The binder covers a mostly helical surface on a response regulatory domain-containing protein from Flexistipes. One helix offers a pair of isoleucines followed by an arginine and a lysine, while a second helix and nearby loops complete the patch.

Target sequence: MKILLVDDEKHFKNIFSILSRKYKFQFECAENIKEAIRLIKLHNFDLAVIDYSLPDGNGTELNRFIKLNHPSLKTALSTGYTDMVENTANGDFDYYIRKDRIVLFMEKHLNN

Starting binder, a nanobody (VHH): EVQLVESGGGLVQAGGSLRLSCVASGISLDGLLLAWYRQPPGNERDWVATILDDTTNYADSVKGRFTVSRDNAKNTLYLQMNSLEPEDTATYYCWDHQNNIWGQGTLVTVSS

The two are predicted to dock like this:
């Protein structure tokens, strides 16, 4: 399984690093939408975990690109406590995850 | 109230060892993703080590010298630091990812 993490926070990379060791998946990290699109064109990902707030836009913009151009790529919106309140109601994401629950989400989806 | 309290910091000569402790109250550490970070004087917090169950991961700068561990019976996270160098001088913090809680920090000073 190969996962794209789209998040500009360094500690989230470190979280995914330990999750990848524990659950034996591969991942790439993009810190913005432009980088994420470049990686999507270069690799076949099974899941994209996308932060709502990104330096060059919001995660819903990236999700629209993915749904139009890469419809088999599953997407998860990853929200912090403040982000979650305002913006999850209108998503076309396959999953909605609080960042503090990412371990449980990955455990459910990677631990068949 | 959930609290994390670090201890074990102090002044040590280069090449020496210290063990840091992070005692939790108000929450069980069992099953949590826990980390050590450090903040050198005048710099940003840097990741040091992460533990999730039996899986650990380390920053390159500390691999082979530092060991993170957990004692669930004592509700305590540990960082064993060996072969200390002046560059390890920092305030060390423990972090609970799930609740986004930081300890107050414990100062480690490594003299040459």
């Amino acid at each position: 399984m190969k996962i794209l993490l789209v998040d500009d926070e360094k500690h989230f990379k470190n979280i995914f690093s330990i999750l990848s060791r524990k659950y034996k998946f591969q991942f790439e990290c993009a810190e913005n939408i432009k980088e994420a699109i470049r990686l999507i064109k270069l690799h076949n990902f099974d899941l994209a975990v996308i932060d709502y707030s990104l330096p060059d836009g919001n995660g819903t913009e990236l999700n629209r690109f993915i749904k139009l151009n890469h419809p088999s790529l599953k997407t998860a919106l990853s929200t912090g406590y403040t982000d979650m309140v305002e913006n999850t109601a209108n998503g076309d994401f396959d999953y909605y995850i609080r960042k503090d629950r990412i371990v449980l989400f990955m455990e459910k989806h990677l631990n068949n | 109230e959930v609290q994390l309290v670090e201890s074990g910091g102090g002044l040590v000569q280069a090449g020496g060892s210290l063990r840091l402790s992070c005692v939790a109250s108000g929450i069980s550490l069992d099953g949590l993703l826990l980390a050590w970070y450090r903040q050198p004087p005048g710099n940003e917090r840097d990741w040091v080590a992460t533990i999730l169950d039996d899986t650990t991961n380390y920053a390159d700068s500390v691999k082979g010298r530092f060991t993170v561990s957990r004692d669930n019976a004592k509700n305590t996270l540990y960082l064993q630091m060996n072969s200390l160098e002046p560059e390890d001088t920092a305030t060390y913090y423990c972090w609970d990812h799930q609740n986004n809680i930081w300890g107050q920090g414990t100062l480690v000073t490594v003299s040459s």

All structures and binding outcomes here are computed predictions, not experimental findings. Numbering is sequential along each chain rather than by an antibody scheme.

At the start, binder L33 in CDR1 and T50 and L52 in CDR2 together cover target I15, I18 and V103. Other CDR2 residues meet target R21 and K22, CDR3 reaches target H11, I15 and K99, and the framework touches target H11 and N14. Each trial mutates the incumbent, the best binder so far, and is compared with it.

## Trial 1: I51T/Q98Y

For binding to the target, I51T/Q98Y is predicted to be harmful, so the starting design stays. Binder I51 only grazes target I18, as binder Q98 does target D100. The variant cannot be placed reliably on the target, and such slight original contacts do not explain the loss or show which mutation causes it.

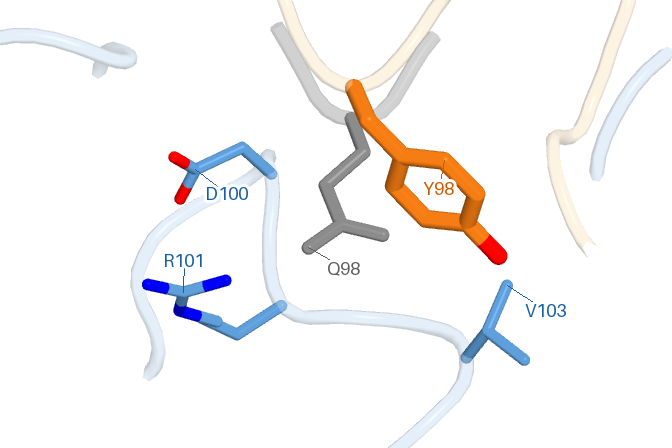
Q98Y is shown near target D100, R101 and V103, with the old side chain gray, the new one orange and target residues blue. In every panel, a dashed line is a polar contact in that particular model; a bond that most other predictions lack is treated as absent in the text.

## Trial 2: T50V/D53S

As long as T50V/D53S is included, the binder is expected to underperform the incumbent, and the pair is dropped. Binder T50 rests against target I18, and binder D53 forms a salt bridge with target K22. The new contacts are uncertain. Valine is close to threonine in shape, whereas serine removes a charge, so losing the salt bridge is a plausible cause, though it is not isolated.

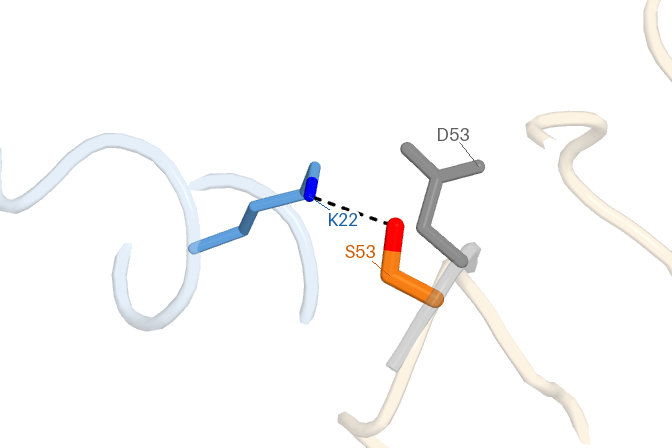
D53S is shown beside target K22.

## Trial 3: L52V

Swap in L52V and the nanobody ends up a much weaker binder in the prediction. Binder L52 touches target I18, K22 and V103, while the valine variant has no dependable placement. Valine is also hydrophobic, but it is shorter and branches closer to the backbone, which suggests that this spot needs leucine's reach and shape. L52 stays.

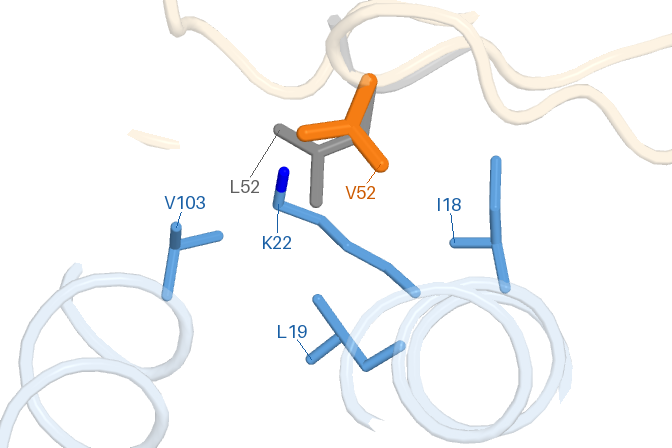
L52V is shown among target I18, L19, K22 and V103.

## Trial 4: L33I/T50F/L52Y

The L33I/T50F/L52Y variant is set against the incumbent, and its predicted binding is far inferior. All three original residues touch target I18, with binder L33 also reaching target I15 and V103. Adding two aromatic rings and moving a branch point may crowd this cluster, although there is no trustworthy structure to confirm it. None of the mutations is kept.

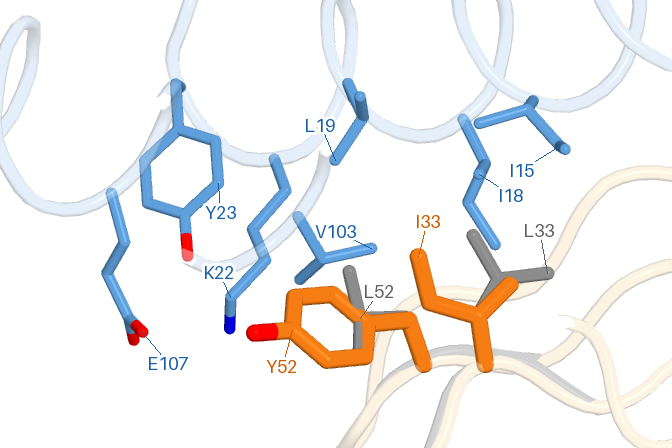
L52Y and L33I are laid onto the earlier design's pose, near target I15, I18, K22 and V103.

## Trial 5: L33R/L52D/T55I

I'd call L33R/L52D/T55I a heavy loser for predicted binding, and the starting design remains. The binder's leucines cover hydrophobic target surface, and its T55 lies against target I18, R21 and K22. How the variant would sit is unclear. Burying a charge without a partner is costly, so arginine and aspartate are the likelier culprits, but T55I cannot be judged separately.

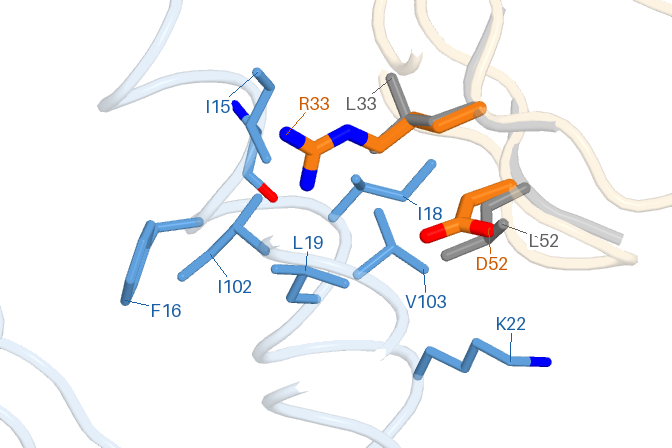
L33R and L52D are overlaid on the earlier design's pose, with target I15, I18, K22 and V103.

## Trial 6: S28I/D30E/N57E

For modelled binding, S28I/D30E/N57E is beneficial, and all three mutations enter the incumbent. Binder positions 28 and 30 make no lasting target contact before or after. Binder N57 simply leans on target R21, whereas E57 adds a salt bridge to it, touches target I18 and hydrogen-bonds to target S17. That makes N57E the most visible explanation, though the CDR1 mutations could contribute indirectly.

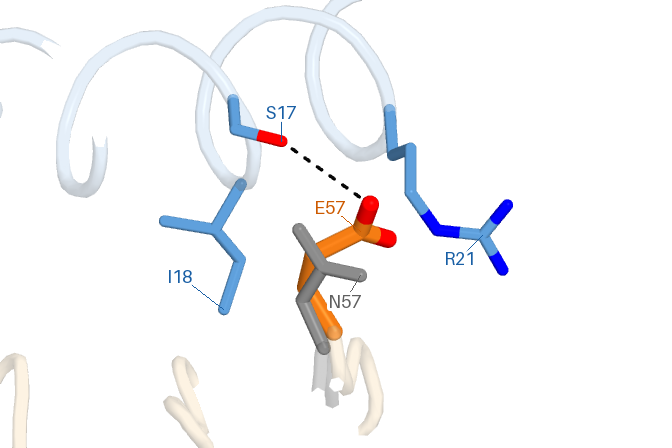
N57E is shown with target S17, I18 and R21.

## Trial 7: T55V/H97F

With T55V/H97F included, the binder is predicted to outbind the incumbent, and both mutations carry forward. Binder V55 keeps threonine's contacts with target I18, R21 and K22.

In the outgoing incumbent, binder H97 touches target I15, Y81 and D100, with hydrogen bonds to Y81 and the K99 backbone. F97 gives up those bonds and nestles among target F12, I15, K99, D100, I102 and V103. Elsewhere, binder E57 gains packing against target S17 and a hydrogen bond to the I18 backbone, while binder W95 loses touch with target I15. A nonpolar ring at 97 plausibly suits its largely hydrophobic pocket better, but the gain belongs to the pair.

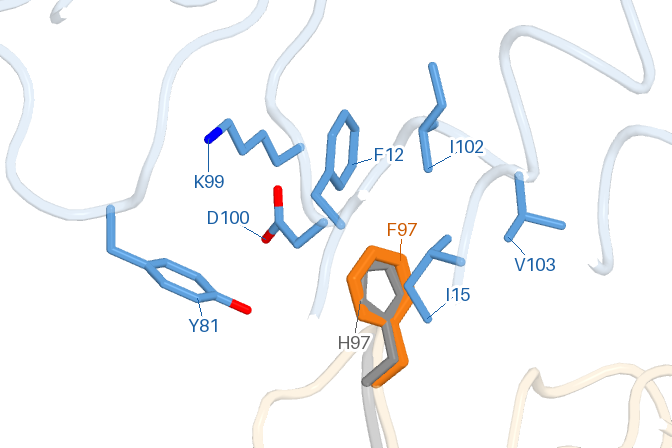
H97F is shown among target F12, I15, Y81, K99, D100, I102 and V103.

## Trial 8: V55D/F97Y/N100M

Swap in V55D/F97Y/N100M and computed binding ends up far weaker, so the incumbent holds. Beforehand, binder V55 adjoins target I18, binder F97 occupies its pocket, and binder N100 touches target Y81. No reliable arrangement emerges afterward. A charge beside I18 or a hydroxyl inside the pocket could each be costly, and N100M may also play a part.

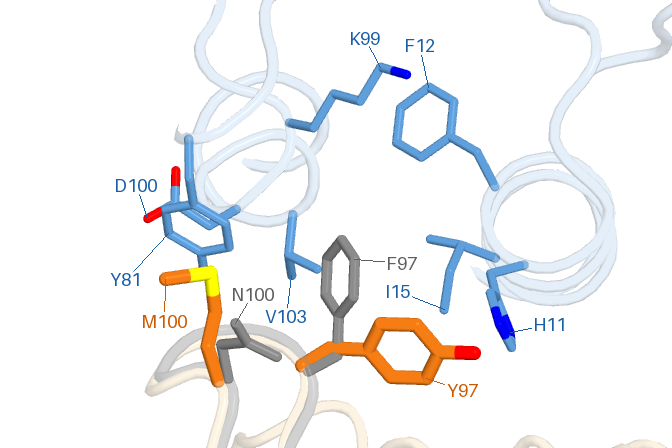
F97Y and N100M are laid onto the earlier design's pose, near target F12, I15, Y81 and D100.

## Trial 9: I51M/T56W

Set against the incumbent, I51M/T56W shows inferior predicted binding and is discarded. Binder M51 skims target I18 just as isoleucine does, and binder W56 retains the backbone hydrogen bond to target R21. The differences lie elsewhere: binder D54 gains a salt bridge with target K22, and binder F97 loses contact with target V103. The nanobody may be seated a little differently, but the contacts offer no firm explanation.

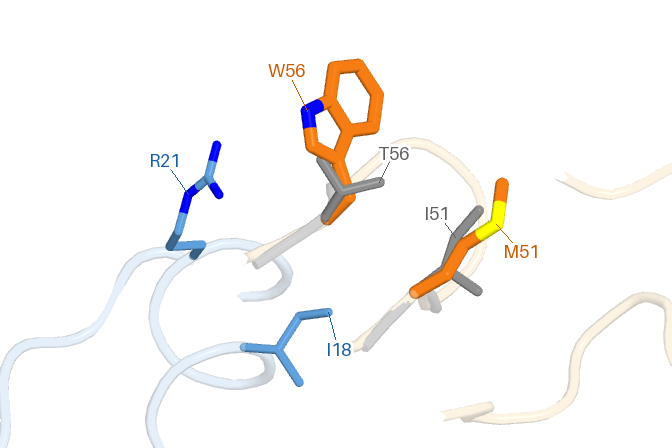
T56W and I51M are shown with target I18 and R21.

## Trial 10: V55W/F97N

I'd call V55W/F97N a predicted loser by a wide margin, and neither mutation is kept. Tryptophan adds bulk where binder V55 meets target I18, R21 and K22, and asparagine replaces the ring at 97 with a small polar amide. The new geometry is unresolved, so crowding at one site and underfilling at the other are both possible.

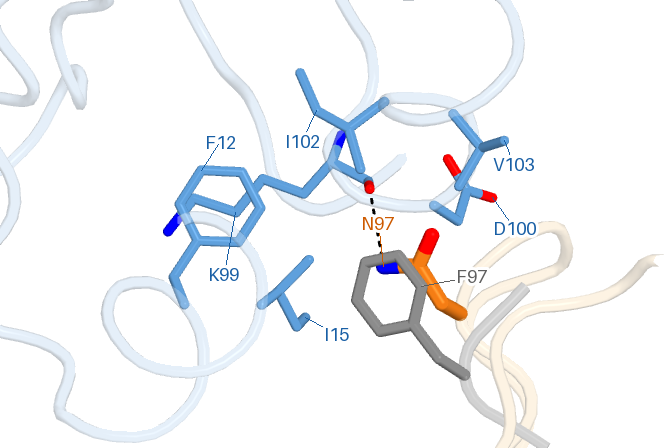
F97N is shown among target F12, I15, K99, D100, I102 and V103.

## Trial 11: F97A

For binding to the target, F97A is computed to be very harmful. Alanine removes the ring that reaches target F12, I15, I102 and V103, and the variant finds no convincing fit. Because this mutation comes alone, it shows that the incumbent depends on the F97 side chain, probably to fill that pocket. F97 stays.

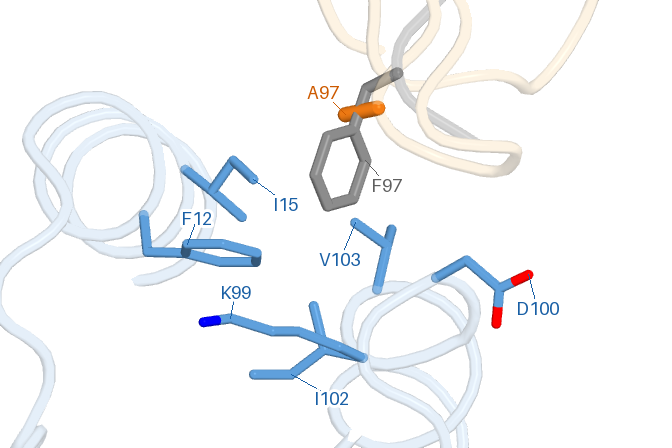
F97A is shown with target F12, I15, K99, D100, I102 and V103.

## Trial 12: L33F/F97L

As long as it carries L33F/F97L, the binder is expected to fall far short of the incumbent, which is retained. Binder L33 and F97 both touch target I15 and V103, and exchanging them preserves overall composition. Although the resulting contacts are unknown, the outcome suggests that hydrophobic bulk has to be in the places shaped to receive it.

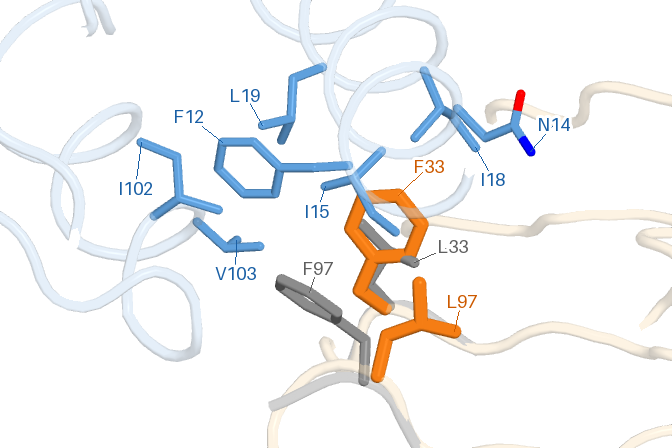
F97L and L33F are overlaid on the earlier design's pose, near target F12, I15, I18, I102 and V103.

## Trial 13: E57W/F97L

Swap in E57W/F97L and the nanobody ends up a far weaker predicted binder, with no settled orientation. Tryptophan cannot reproduce binder E57's salt bridge to target R21, and leucine offers the pocket less surface than phenylalanine. F97L now features in two large losses, but never alone, so its share is unknown. The incumbent is unchanged.

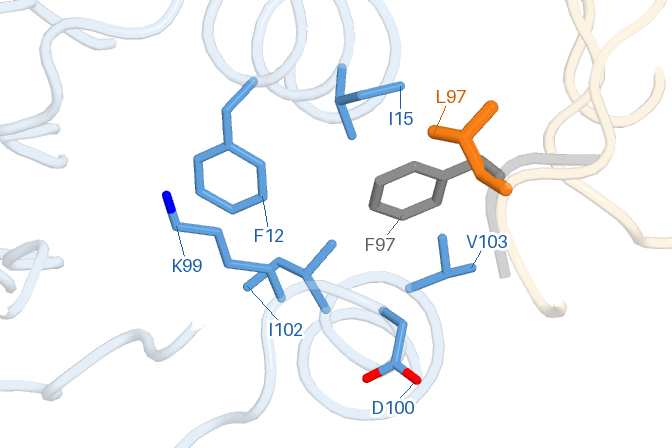
F97L is laid onto the earlier design's pose, among target F12, I15, I102 and V103.

## Trial 14: T50Y/E57H/Q98M

When T50Y/E57H/Q98M is set against the incumbent, its modelled binding is far inferior, and it is dropped. In the incumbent, binder T50 and E57 both adjoin target I18, and binder Q98 now touches target V103. Two new rings near I18 might be too much to accommodate, but without a credible complex the cause stays open.

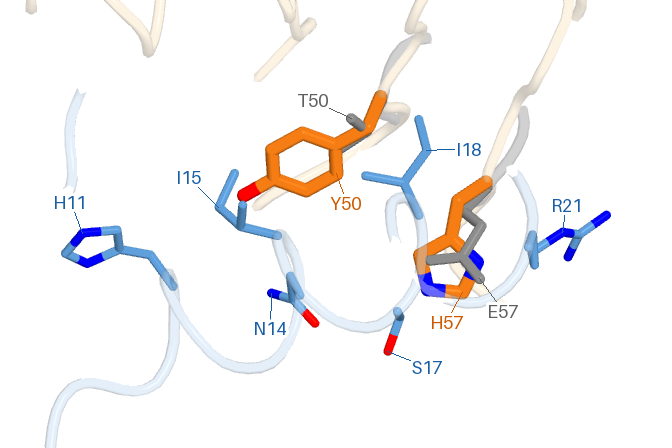
E57H and T50Y are shown near target N14, S17, I18 and R21.

## Trial 15: E57F

I'd call E57F a big loser for predicted binding, so glutamate stays. Binder E57 hydrogen-bonds to target S17 and the I18 backbone and pairs with the charge of R21. Phenylalanine's side chain can do none of this, and its own contacts cannot be established. Either lost polarity or the rigid ring's bulk could be responsible.

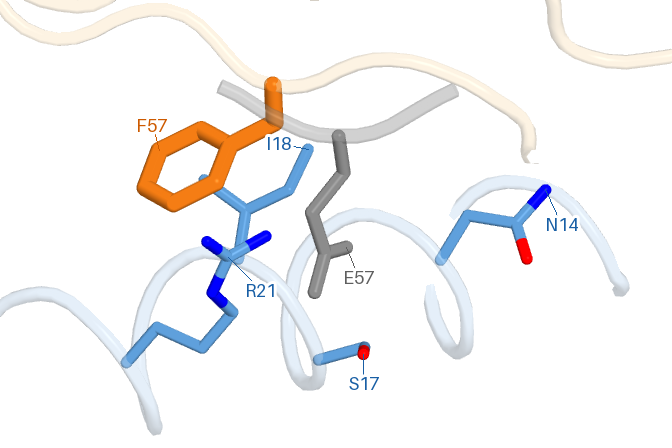
E57F is shown with target N14, S17, I18 and R21.

## Trial 16: E57M

For binding to the target, E57M is predicted to be essentially inconsequential, and the incumbent is kept. Binder M57 still lies against target S17, I18 and R21, but without the hydrogen bonds or salt bridge. Those polar interactions therefore seem replaceable by a flexible nonpolar chain, which points to size or shape as phenylalanine's problem.

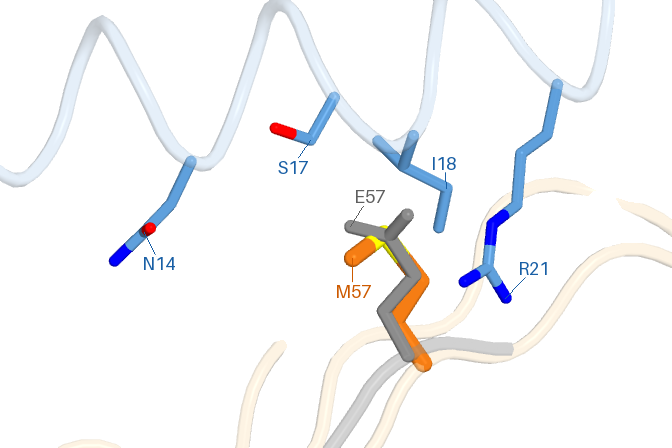
E57M is shown beside target N14, S17, I18 and R21.

## Trial 17: E57D

With E57D included, the binder is expected to outbind the incumbent, and it takes over. Binder D57 keeps the hydrogen bond to target S17 and still touches I18 and R21. It loses the salt bridge, the backbone hydrogen bond and the packing against S17, while binder F97 loses contact with target V103.

These losses do not explain the gain. One possibility is that the shorter side chain fits the space with less strain and gives up less freedom on binding.

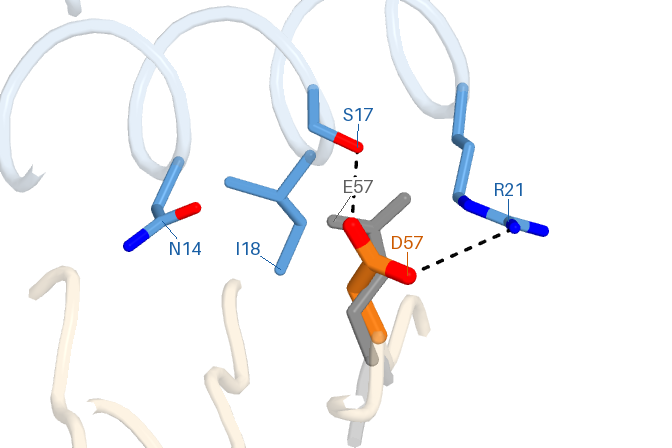
E57D is shown near target N14, S17, I18 and R21.

## What this target wants from a binder

The best design overall carries S28I/D30E/T55V/N57D/H97F relative to the start. Its predicted binding is far better than the starting design's, and its modelled interface is moderately confident.

Final sequence: EVQLVESGGGLVQAGGSLRLSCVASGIILEGLLLAWYRQPPGNERDWVATILDDVTDYADSVKGRFTVSRDNAKNTLYLQMNSLEPEDTATYYCWDFQNNIWGQGTLVTVSS

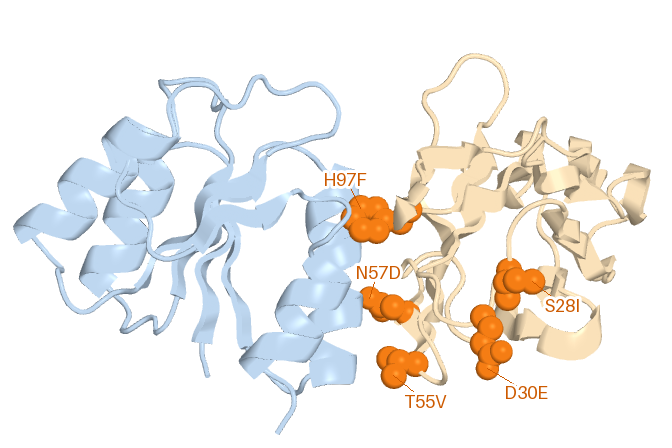
The whole final complex is shown with the target pale blue, the binder pale orange and side chains that differ from the start as orange spheres.

The predictions favor a closely fitted hydrophobic center. Binder F97 sits against target F12, I15, D100 and I102, while binder L33, T50 and L52 together cover target I15, I18 and V103. Phenylalanine at 97 and leucine at 52 have the most direct support, since trimming either alone causes a large predicted loss. The case for L33 and T50 rests on combined mutations.

Around that center, the favored binder has valine at 55 against target I18, R21 and K22, and aspartate at 53 paired with K22. At binder position 57, compact aspartate does best, hydrogen-bonding to target S17, with flexible glutamate and methionine behind it. Binder W47, W95 and N100 complete the interface at target N14, H11 and Y81 respectively, though none is tested alone.

The predictions argue against shrinking binder residues 52 or 97 and against a bulky ring at 57. Less directly, they discourage charges in the hydrophobic center, polar groups at 97, removing the charge at 53, and aromatic bulk at 33, 50, 52 or 55. They also give little reason to chase extra salt bridges, since side-chain fit appears to matter more on this surface.